Designing an antibody Fv against a RelE/ParE family toxin

The target is a type II toxin-antitoxin system RelE/ParE family toxin from Cytophagia.

Target sequence: MNSYQVVILKEAAVDLESSIDWYEQQKIGLGLNFLLEFEGIADWLGHNPFLCQESFLFIRKALFPNYPYSIFYAVDEIGFRAEIIAVLHQRINPDEIKKRINFL

Starting Fv, numbered sequentially along each chain: VH: EVQLVESGGGLVQPGGSLRLSCAASGFTFSNYYMHWVRQAPGKGLEWVASILSGRGSISYADSVKGRFTISADTSKNTAYLQMNSLRAEDTAVYYCARELGELTGYGQFAYWGQGTLVTVSS VL: DIQMTQSPSSLSASVGDRVTITCRASQSSYISFAWYQQKPGKAPKLLIYSFRKLQSGVPSRFSGSRSGTDFTLTISSLQPEDFATYYCQQARGYPYTFGQGTKVEIK

Modelled complex:
């Protein structure tokens, strides 16, 4: 099967912007490096949507190589999408992800 | 080719209702946030509402909350804006828009319809 | 809400001039920032996205840059078809907000 379309959800886009802004405040250019890593991981996820291990409730977790952050995503096999739900620091309580996916 | 076509605009009295439609083609409708952006005559642009039909994610501008309802019918590739309790300040050209397909293209509108005029006047 | 203050409100310039339009965000700068061109009676057209990236089909005389909370659209050599109103827009989150517009008139 071919590459999946990577879609970033609104909450994850806010996460990404906040993380980039925070790193840029620490050192000029660090936010850009964070963004470049995010983009590389997302491209990889589009070609390898199932290689990351499921964390819970069909949510998969991909690690940043050089930042203490993770990308949380779900795969829609019918729609050929990898949906990025969150971009969070590793110290964030895992329950934050549960709040976003509206457990029923 | 991505195409967006708005319809449903017209003249309506204050307190009245209209339903706008945005017929979409050329892309997988459920994969993209669809947006309504309006422009009062001679004025700037104002974001109104957004929907991601695949997840049912919806947001509104404060100026329209409680009066406008955005919805979508994925089987028809169509977004809707139900506008109730219309006021004179709602007079505008209403555009539907789709954001860029790039990963960091969220909220940045690459594709626009032609617009449909809503006039709220006695 | 992030307020966008765009300057100038209007300007007149000659064909061939370098034109600069500035937009200041009321809060921290972001990567998701766009510039649009709009001609009378037409829908807006995306020029620049992610503050610096040129949209497909847009001439290379258009460029975007950022310094802190200040975003700049530059037209390196103004052409007759560049007569239009220009809007900046932030897209960090809802509500998405636009600048009030800059009308560019060709002398």
């Amino acid at each position: 099967m071919n590459s999946y379309q990577v879609v970033i959800l609104k909450e994850a886009a806010v996460d990404l912007e906040s993380s980039i802004d925070w790193y840029e405040q620490q050192k000029i250019g660090l936010g850009l490096n964070f963004l470049l890593e995010f983009e590389g991981i997302a491209d990889w996820l589009g070609h390898n949507p199932f290689l990351c291990q499921e964390s819970f409730l069909f949510i998969r977790k991909a690690l940043f190589p050089n930042y203490p952050y993770s990308i949380f995503y779900a795969v829609d096999e019918i729609g050929f999408r990898a949906e990025i739900i969150a971009v969070l620091h590793q110290r964030i309580n895992p329950d934050e992800i549960k709040k976003r996916i509206n457990f029923l | 080719e991505v195409q967006l076509v708005e319809s449903g605009g017209g003249l309506v009295q204050p307190g009245g209702s209209l339903r706008l439609s945005c017929a979409a083609s050329g892309f997988t409708f459920s994969n993209y946030y669809m947006h309504w952006v309006r422009q009062a005559p001679g004025k700037g642009l104002e974001w109104v509402a957004s929907i991601l039909s695949g997840r049912g994610s919806i947001s509104y501008a404060d100026s329209v909350k409680g009066r406008f309802t955005i919805s979508a019918d994925t089987s028809k590739n169509t977004a809707y804006l139900q506008m109730n309790s219309l006021r004179a300040e709602d007079t505008a050209v209403y555009y539907c828009a789709r954001e860029l397909g790039e990963l960091t293209g969220y909220g940045q509108f690459a594709y626009w319809g032609q617009g449909t005029l809503v006039t709220v006047s006695s | 809400d992030i307020q966008m203050t765009q300057s100038p409100s209007s300007l007149s310039a000659s064909v061939g001039d370098r034109v600069t339009i500035t937009c200041r965000a009321s809060q921290s700068s972001y990567i998701s920032f766009a510039w649009y061109q709009q001609k009378p009676g037409k829908a807006p057209k995306l020029l620049i996205y992610s503050f610096r990236k040129l949209q497909s089909g847009v001439p290379s005389r258009f460029s975007g840059s950022r310094s802190g909370t200040d975003f700049t659209l530059t037209i390196s050599s103004l052409q007759p078809e560049d007569f239009a109103t220009y809007y900046c827009q932030q897209a960090r989150g809802y509500p998405y907000t636009f600048g009030q517009g800059t009308k560019v008139e060709i002398k």

All structures and binding outcomes here are computed predictions rather than measurements.

Light Ser28Leu with light Ser29Ile makes predicted binding much weaker. In the starting design, our first template, Ser28 hydrogen-bonds to target Asp21 and Ser29 grazes the same residue. The variant has no reliable bound structure. Hydrophobic side chains may suit this acidic spot poorly, though we cannot apportion the loss between the two changes.

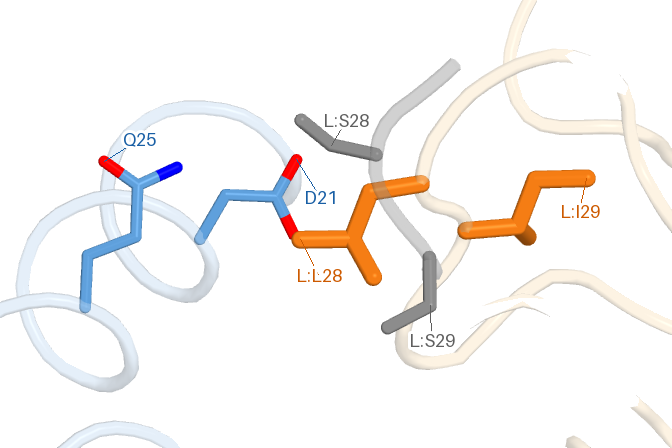
Light Ser28Leu and Ser29Ile near target Asp21 and Gln25, with old side chains in gray, new ones in orange and target residues in blue. The close-ups each come from a single predicted structure, whose polar contacts are dashed; the discussion ignores those that don't recur across predictions.

The heavy Ser59Glu variant gives a predicted loss of affinity. Ser59 hydrogen-bonds to target Lys10, and a glutamate could in principle form a salt bridge there. Yet the variant cannot be placed on the target with confidence, so the cause is unclear. Opposite charges alone do not ensure a fit.

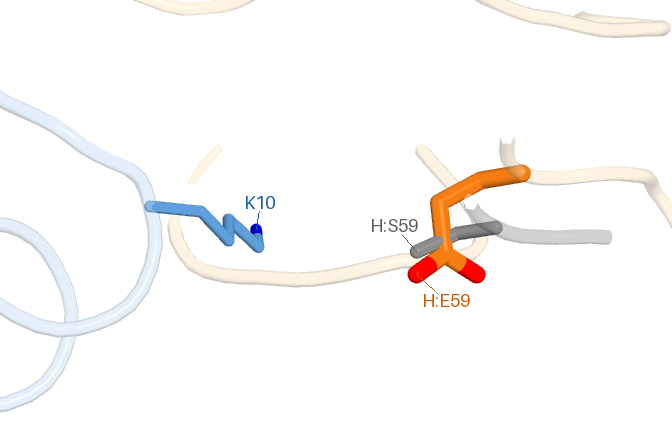
Heavy Ser59Glu beside target Lys10.

The variant with heavy Asn31Trp and light Ile31Phe, set against the template, is predicted to be a stronger binder. Heavy Trp31 still lies against target Gln5 and Arg81, but trades the asparagine's hydrogen bonds to them for one to the backbone of target Gly79. Light Phe31 keeps the isoleucine's contacts with target Ile20 and Leu35 and its backbone hydrogen bond to Glu17, and adds packing against Leu16 and Glu17. Nearby, heavy Gly101 gains a backbone hydrogen bond to target Gln5, while heavy Tyr106 loses its bond to target Glu17. The larger rings plausibly cover more surface, though neither can yet take the credit. Both enter the template.

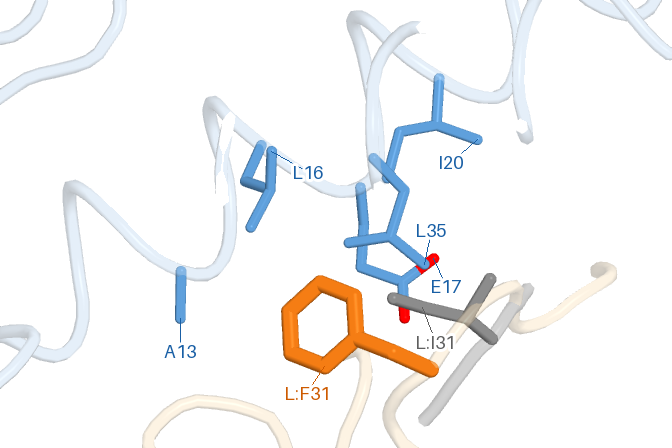
Light Ile31Phe among target Ala13, Leu16, Glu17, Ile20 and Leu35.

Under light Phe31Leu, the interface is expected to become much weaker. Leucine retains the other contacts of Phe31 but no longer reaches target Ile20. Hydrogen bonds from heavy Ser59 to target Lys10 and from light Tyr30 to target Asp21 also go, although light Arg52 gains a salt bridge to target Glu39. The ring seems to span this hydrophobic patch better than leucine does.

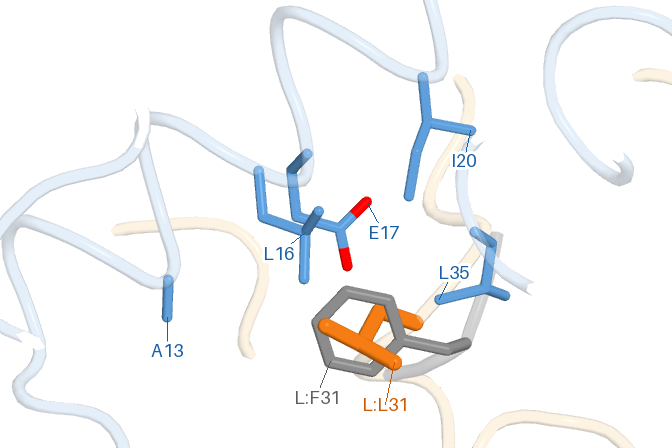
Light Phe31Leu among target Ala13, Leu16, Glu17, Ile20 and Leu35.

Light Phe31Tyr makes computed binding much weaker. Tyrosine touches only target Ile20, giving up Leu16, Leu35 and Glu17, including the backbone hydrogen bond. Being aromatic is therefore not enough. The added hydroxyl is probably too bulky or too polar for the place phenylalanine occupies.

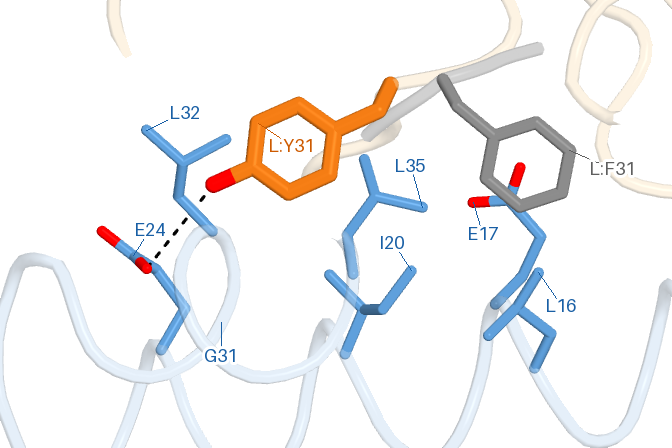
Light Phe31Tyr with target Leu16, Glu17, Ile20, Leu32 and Leu35 around it.

Combining heavy Ser30Asp and heavy Gly101Ser brings a large predicted loss of affinity. Ser30 has no stable contact, whereas Asp30 forms a salt bridge with target Arg81. Ser101, however, only brushes target Gln5, to which the glycine's backbone was hydrogen-bonded. Light Ser28 gains a bond to target Asp21, but light Tyr30 and Phe31 both lose their backbone hydrogen bonds to target Glu17. Whichever change is responsible, the new salt bridge appears not to repay these losses.

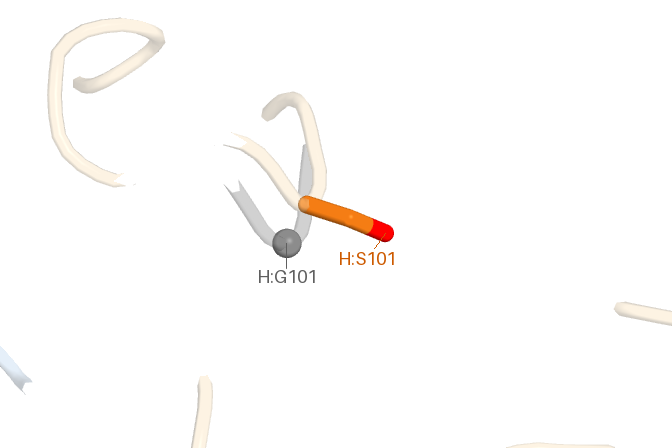
Heavy Gly101Ser, with no target residue close enough to be drawn.

The light Ser29Asn variant is modelled as a much weaker binder than the template. Both side chains only skim target Glu17, so the local contacts do not explain the result. Elsewhere, heavy Ser59 and Gly101 lose their hydrogen bonds to target Lys10 and Gln5, while light Ser28 and Arg52 gain contacts with target Asp21 and Glu39. The effect may be indirect, through the shape of the loop.

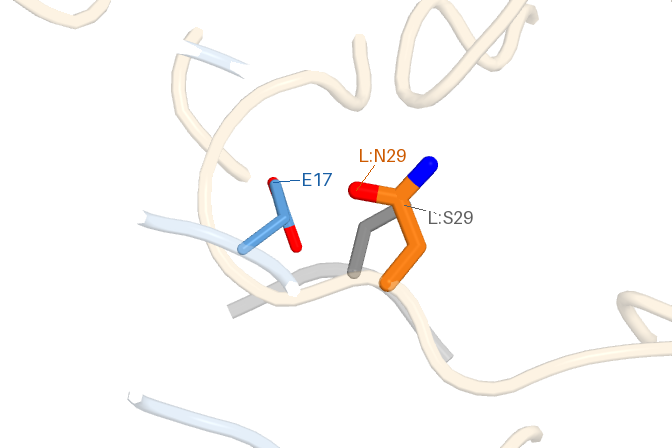
Light Ser29Asn near target Glu17.

With light Arg92Asn, the predicted interface becomes much weaker. Arg92 lies against target Glu17 and Asp21 and forms a salt bridge with the latter. Asparagine is shorter and neutral, and no dependable complex emerges. In this template, a long positive side chain seems useful against the acidic face of the target helix.

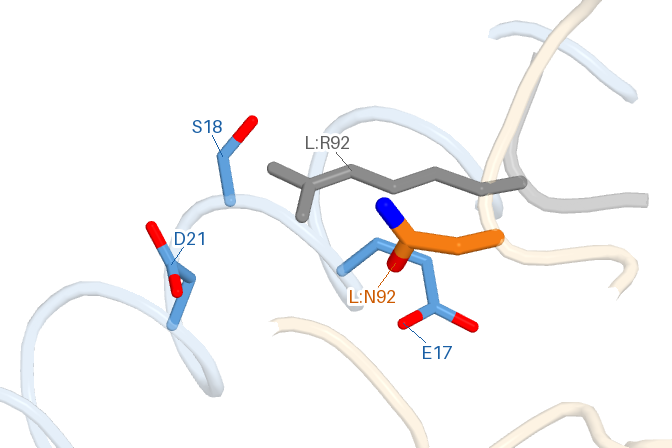
Light Arg92Asn near target Glu17, Ser18 and Asp21.

Heavy Gly54Ser together with light Arg92Gly makes predicted binding much weaker. Gly54 has no lasting contact with the target, while glycine at light 92 removes the side chain that pairs with target Asp21. The bound arrangement is uncertain. Losing the arginine could be enough, as in the previous variant, but the heavy change may also contribute.

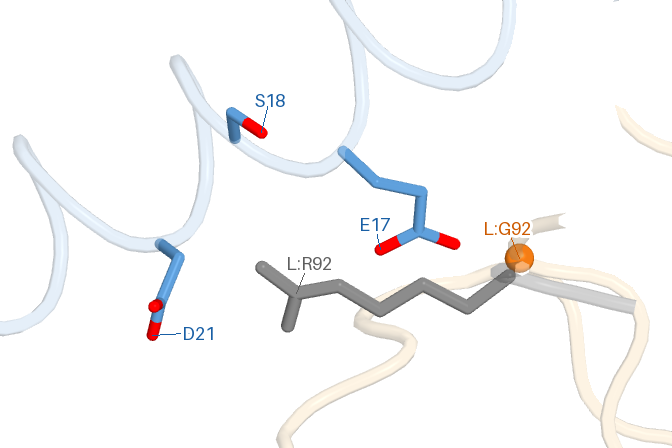
Light Arg92Gly, laid onto the template's pose, near target Glu17, Ser18 and Asp21.

Pairing light Arg92Asn with light Tyr94Asp yields a predicted gain in affinity. Asn92 still rests on target Glu17 but gives up Asp21 and the salt bridge. Where Tyr94 only packed against target Lys10, Asp94 forms a salt bridge with it. Heavy Ser59 loses its hydrogen bond to that lysine, and light Phe31 loses touch with target Leu35. Since Arg92Asn alone is unfavorable, Tyr94Asp is what turns the result around, probably through the new charge pair. We do not know how Asp94 would fare alongside the arginine. Both changes join the template.

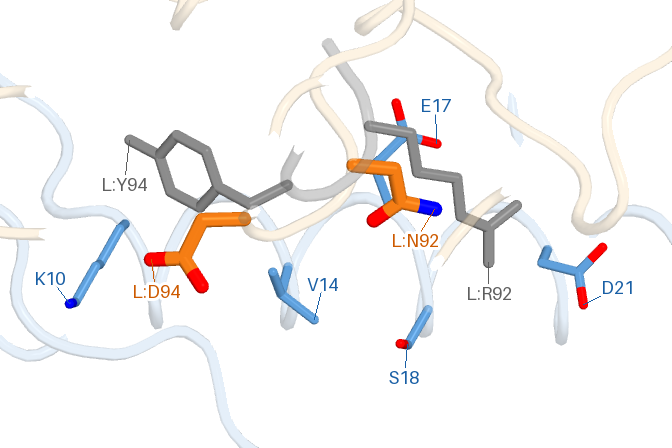
Light Arg92Asn and Tyr94Asp along target Lys10, Val14, Glu17, Ser18 and Asp21.

The heavy Leu103Trp variant, compared with the template, is expected to be a stronger binder. Leu103, in CDR-H3, contacts target Val6, Val7, Ile8 and Phe38. Tryptophan keeps these, extends to Leu16, Leu35, Glu39 and Ala42, and adds a backbone-to-backbone hydrogen bond with Val6. The indole appears to fill a largely hydrophobic pocket between the target's strand and helices that leucine only partly occupies. Some contacts go, including heavy Trp31's packing on target Gln5 and its hydrogen bond to Gly79. Trp103 is carried into the template.

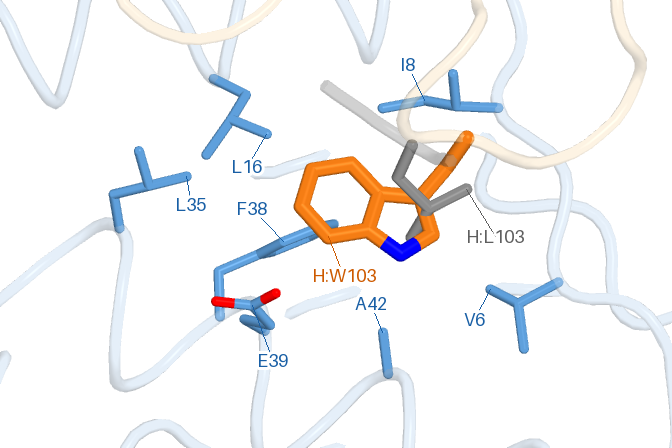
Heavy Leu103Trp among target Val6, Ile8, Leu16, Leu35, Phe38, Glu39 and Ala42.

Under heavy Tyr33Ser and heavy Tyr106Leu, the computed interface becomes much weaker. Tyr33 packs against target Lys10 and hydrogen-bonds to its backbone, while Tyr106 covers target Ile8, Lys10 and Ala13. With both rings gone, the Fv finds no convincing position. Smaller residues presumably leave this stretch poorly covered, but we cannot say which tyrosine matters more.

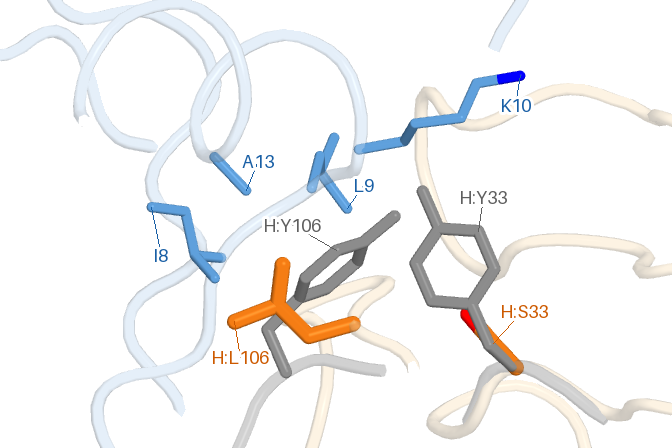
Heavy Tyr106Leu and Tyr33Ser, laid onto the template's pose, near target Ile8, Leu9, Lys10 and Ala13.

Light Tyr30Leu with light Phe31Leu makes modelled binding much weaker. Both positions keep their backbone hydrogen bonds to target Glu17. Leu30 still meets target Ile20 and Leu32, but loses the tyrosine's packing on Asp21 and Glu24 and its hydrogen bond to Asp21. Leu31 loses target Ala13, and heavy Trp103 slips from target Leu16. Phe31Leu is unfavorable by itself in an earlier template, so the cost of Tyr30Leu remains uncertain.

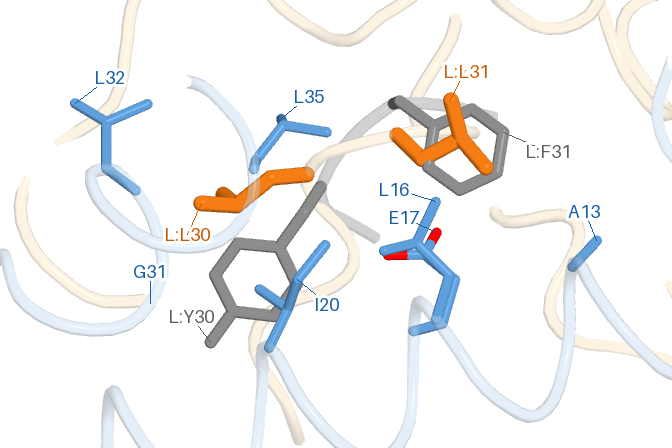
Light Tyr30Leu and Phe31Leu near target Ala13, Leu16, Glu17, Ile20, Leu32 and Leu35.

The light Tyr30Asp variant shows a large predicted loss of affinity. Tyr30 offers a ring to target Ile20 and Leu32 and a hydrogen bond to Asp21, whereas the aspartate variant has no trustworthy bound structure. It likely both forfeits that packing and brings a negative charge too near target Glu17, Asp21 and Glu24.

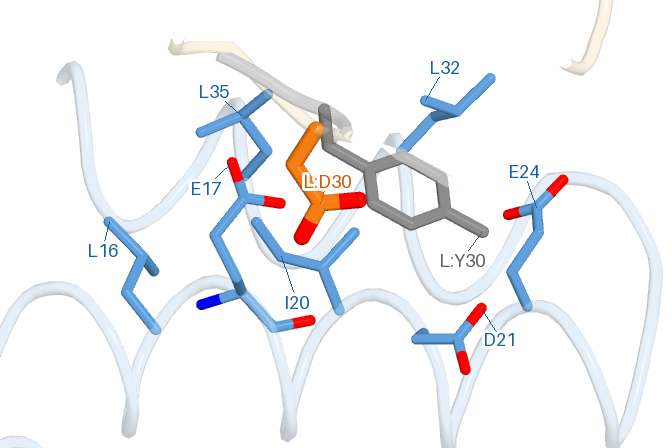
Light Tyr30Asp, laid onto the template's pose, near target Glu17, Ile20, Asp21, Glu24 and Leu32.

The variant with heavy Trp103Gln and light Ser29His is predicted to be a much weaker binder than the template. Trp103 fills the pocket around target Val6, Ile8 and Phe38, while Ser29 hardly meets target Glu17. The new contacts cannot be assigned with confidence. A smaller, polar glutamine should suit that pocket poorly, but light 29 has also been sensitive to change, so either could be at fault.

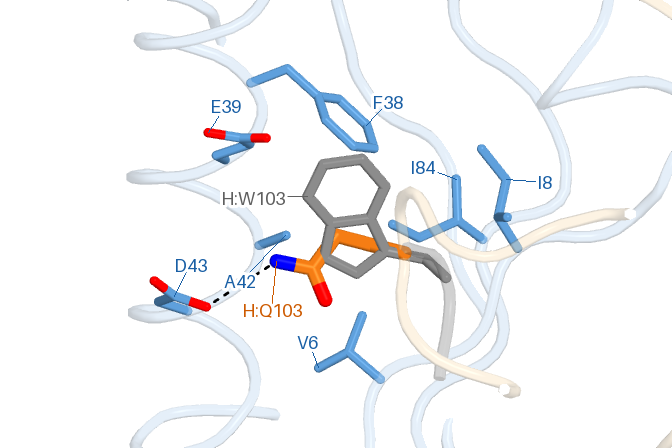
Heavy Trp103Gln near target Val6, Ile8, Phe38, Glu39 and Ala42.

The best design overall carries heavy Asn31Trp and Leu103Trp with light Ile31Phe, Arg92Asn and Tyr94Asp. It is predicted to bind much more strongly than the starting Fv, and its interface is modelled with confidence.

Final sequence: VH: EVQLVESGGGLVQPGGSLRLSCAASGFTFSWYYMHWVRQAPGKGLEWVASILSGRGSISYADSVKGRFTISADTSKNTAYLQMNSLRAEDTAVYYCARELGEWTGYGQFAYWGQGTLVTVSS VL: DIQMTQSPSSLSASVGDRVTITCRASQSSYFSFAWYQQKPGKAPKLLIYSFRKLQSGVPSRFSGSRSGTDFTLTISSLQPEDFATYYCQQANGDPYTFGQGTKVEIK

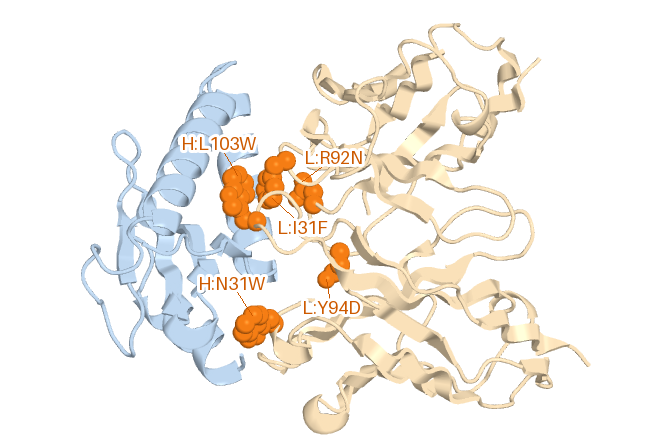
The final complex, with the target in pale blue, the binder in pale orange and side chains that differ from the start as orange spheres.

The predictions favor large aromatic side chains on this target's hydrophobic surface: tryptophan at heavy 103 for the pocket lined by target Val6, Ile8, Leu35 and Phe38, and phenylalanine, rather than leucine or tyrosine, at light 31 beside target Leu16. They favor tyrosine at light 30, which combines packing with a hydrogen bond to target Asp21, and they preserve the hydrogen bonds from light 30, 31 and 32 to target Glu17. Target Lys10 is best served by aspartate at light 94, with heavy Tyr33 and Tyr106 kept as a pair. Heavy Trp31 on target Arg81, and salt bridges from heavy Arg55 to target Glu83 and light Lys53 to target Glu39, complete the modelled interface, though their separate worth is untested.

The predictions argue against shrinking the central aromatic residues, placing an acid at light 30 or heavy 59, and removing light Arg92 without supplying Asp94. They also counsel caution with the small loop residues at light 28, light 29 and heavy 101, since every variant that enlarges one of them is expected to bind much more weakly.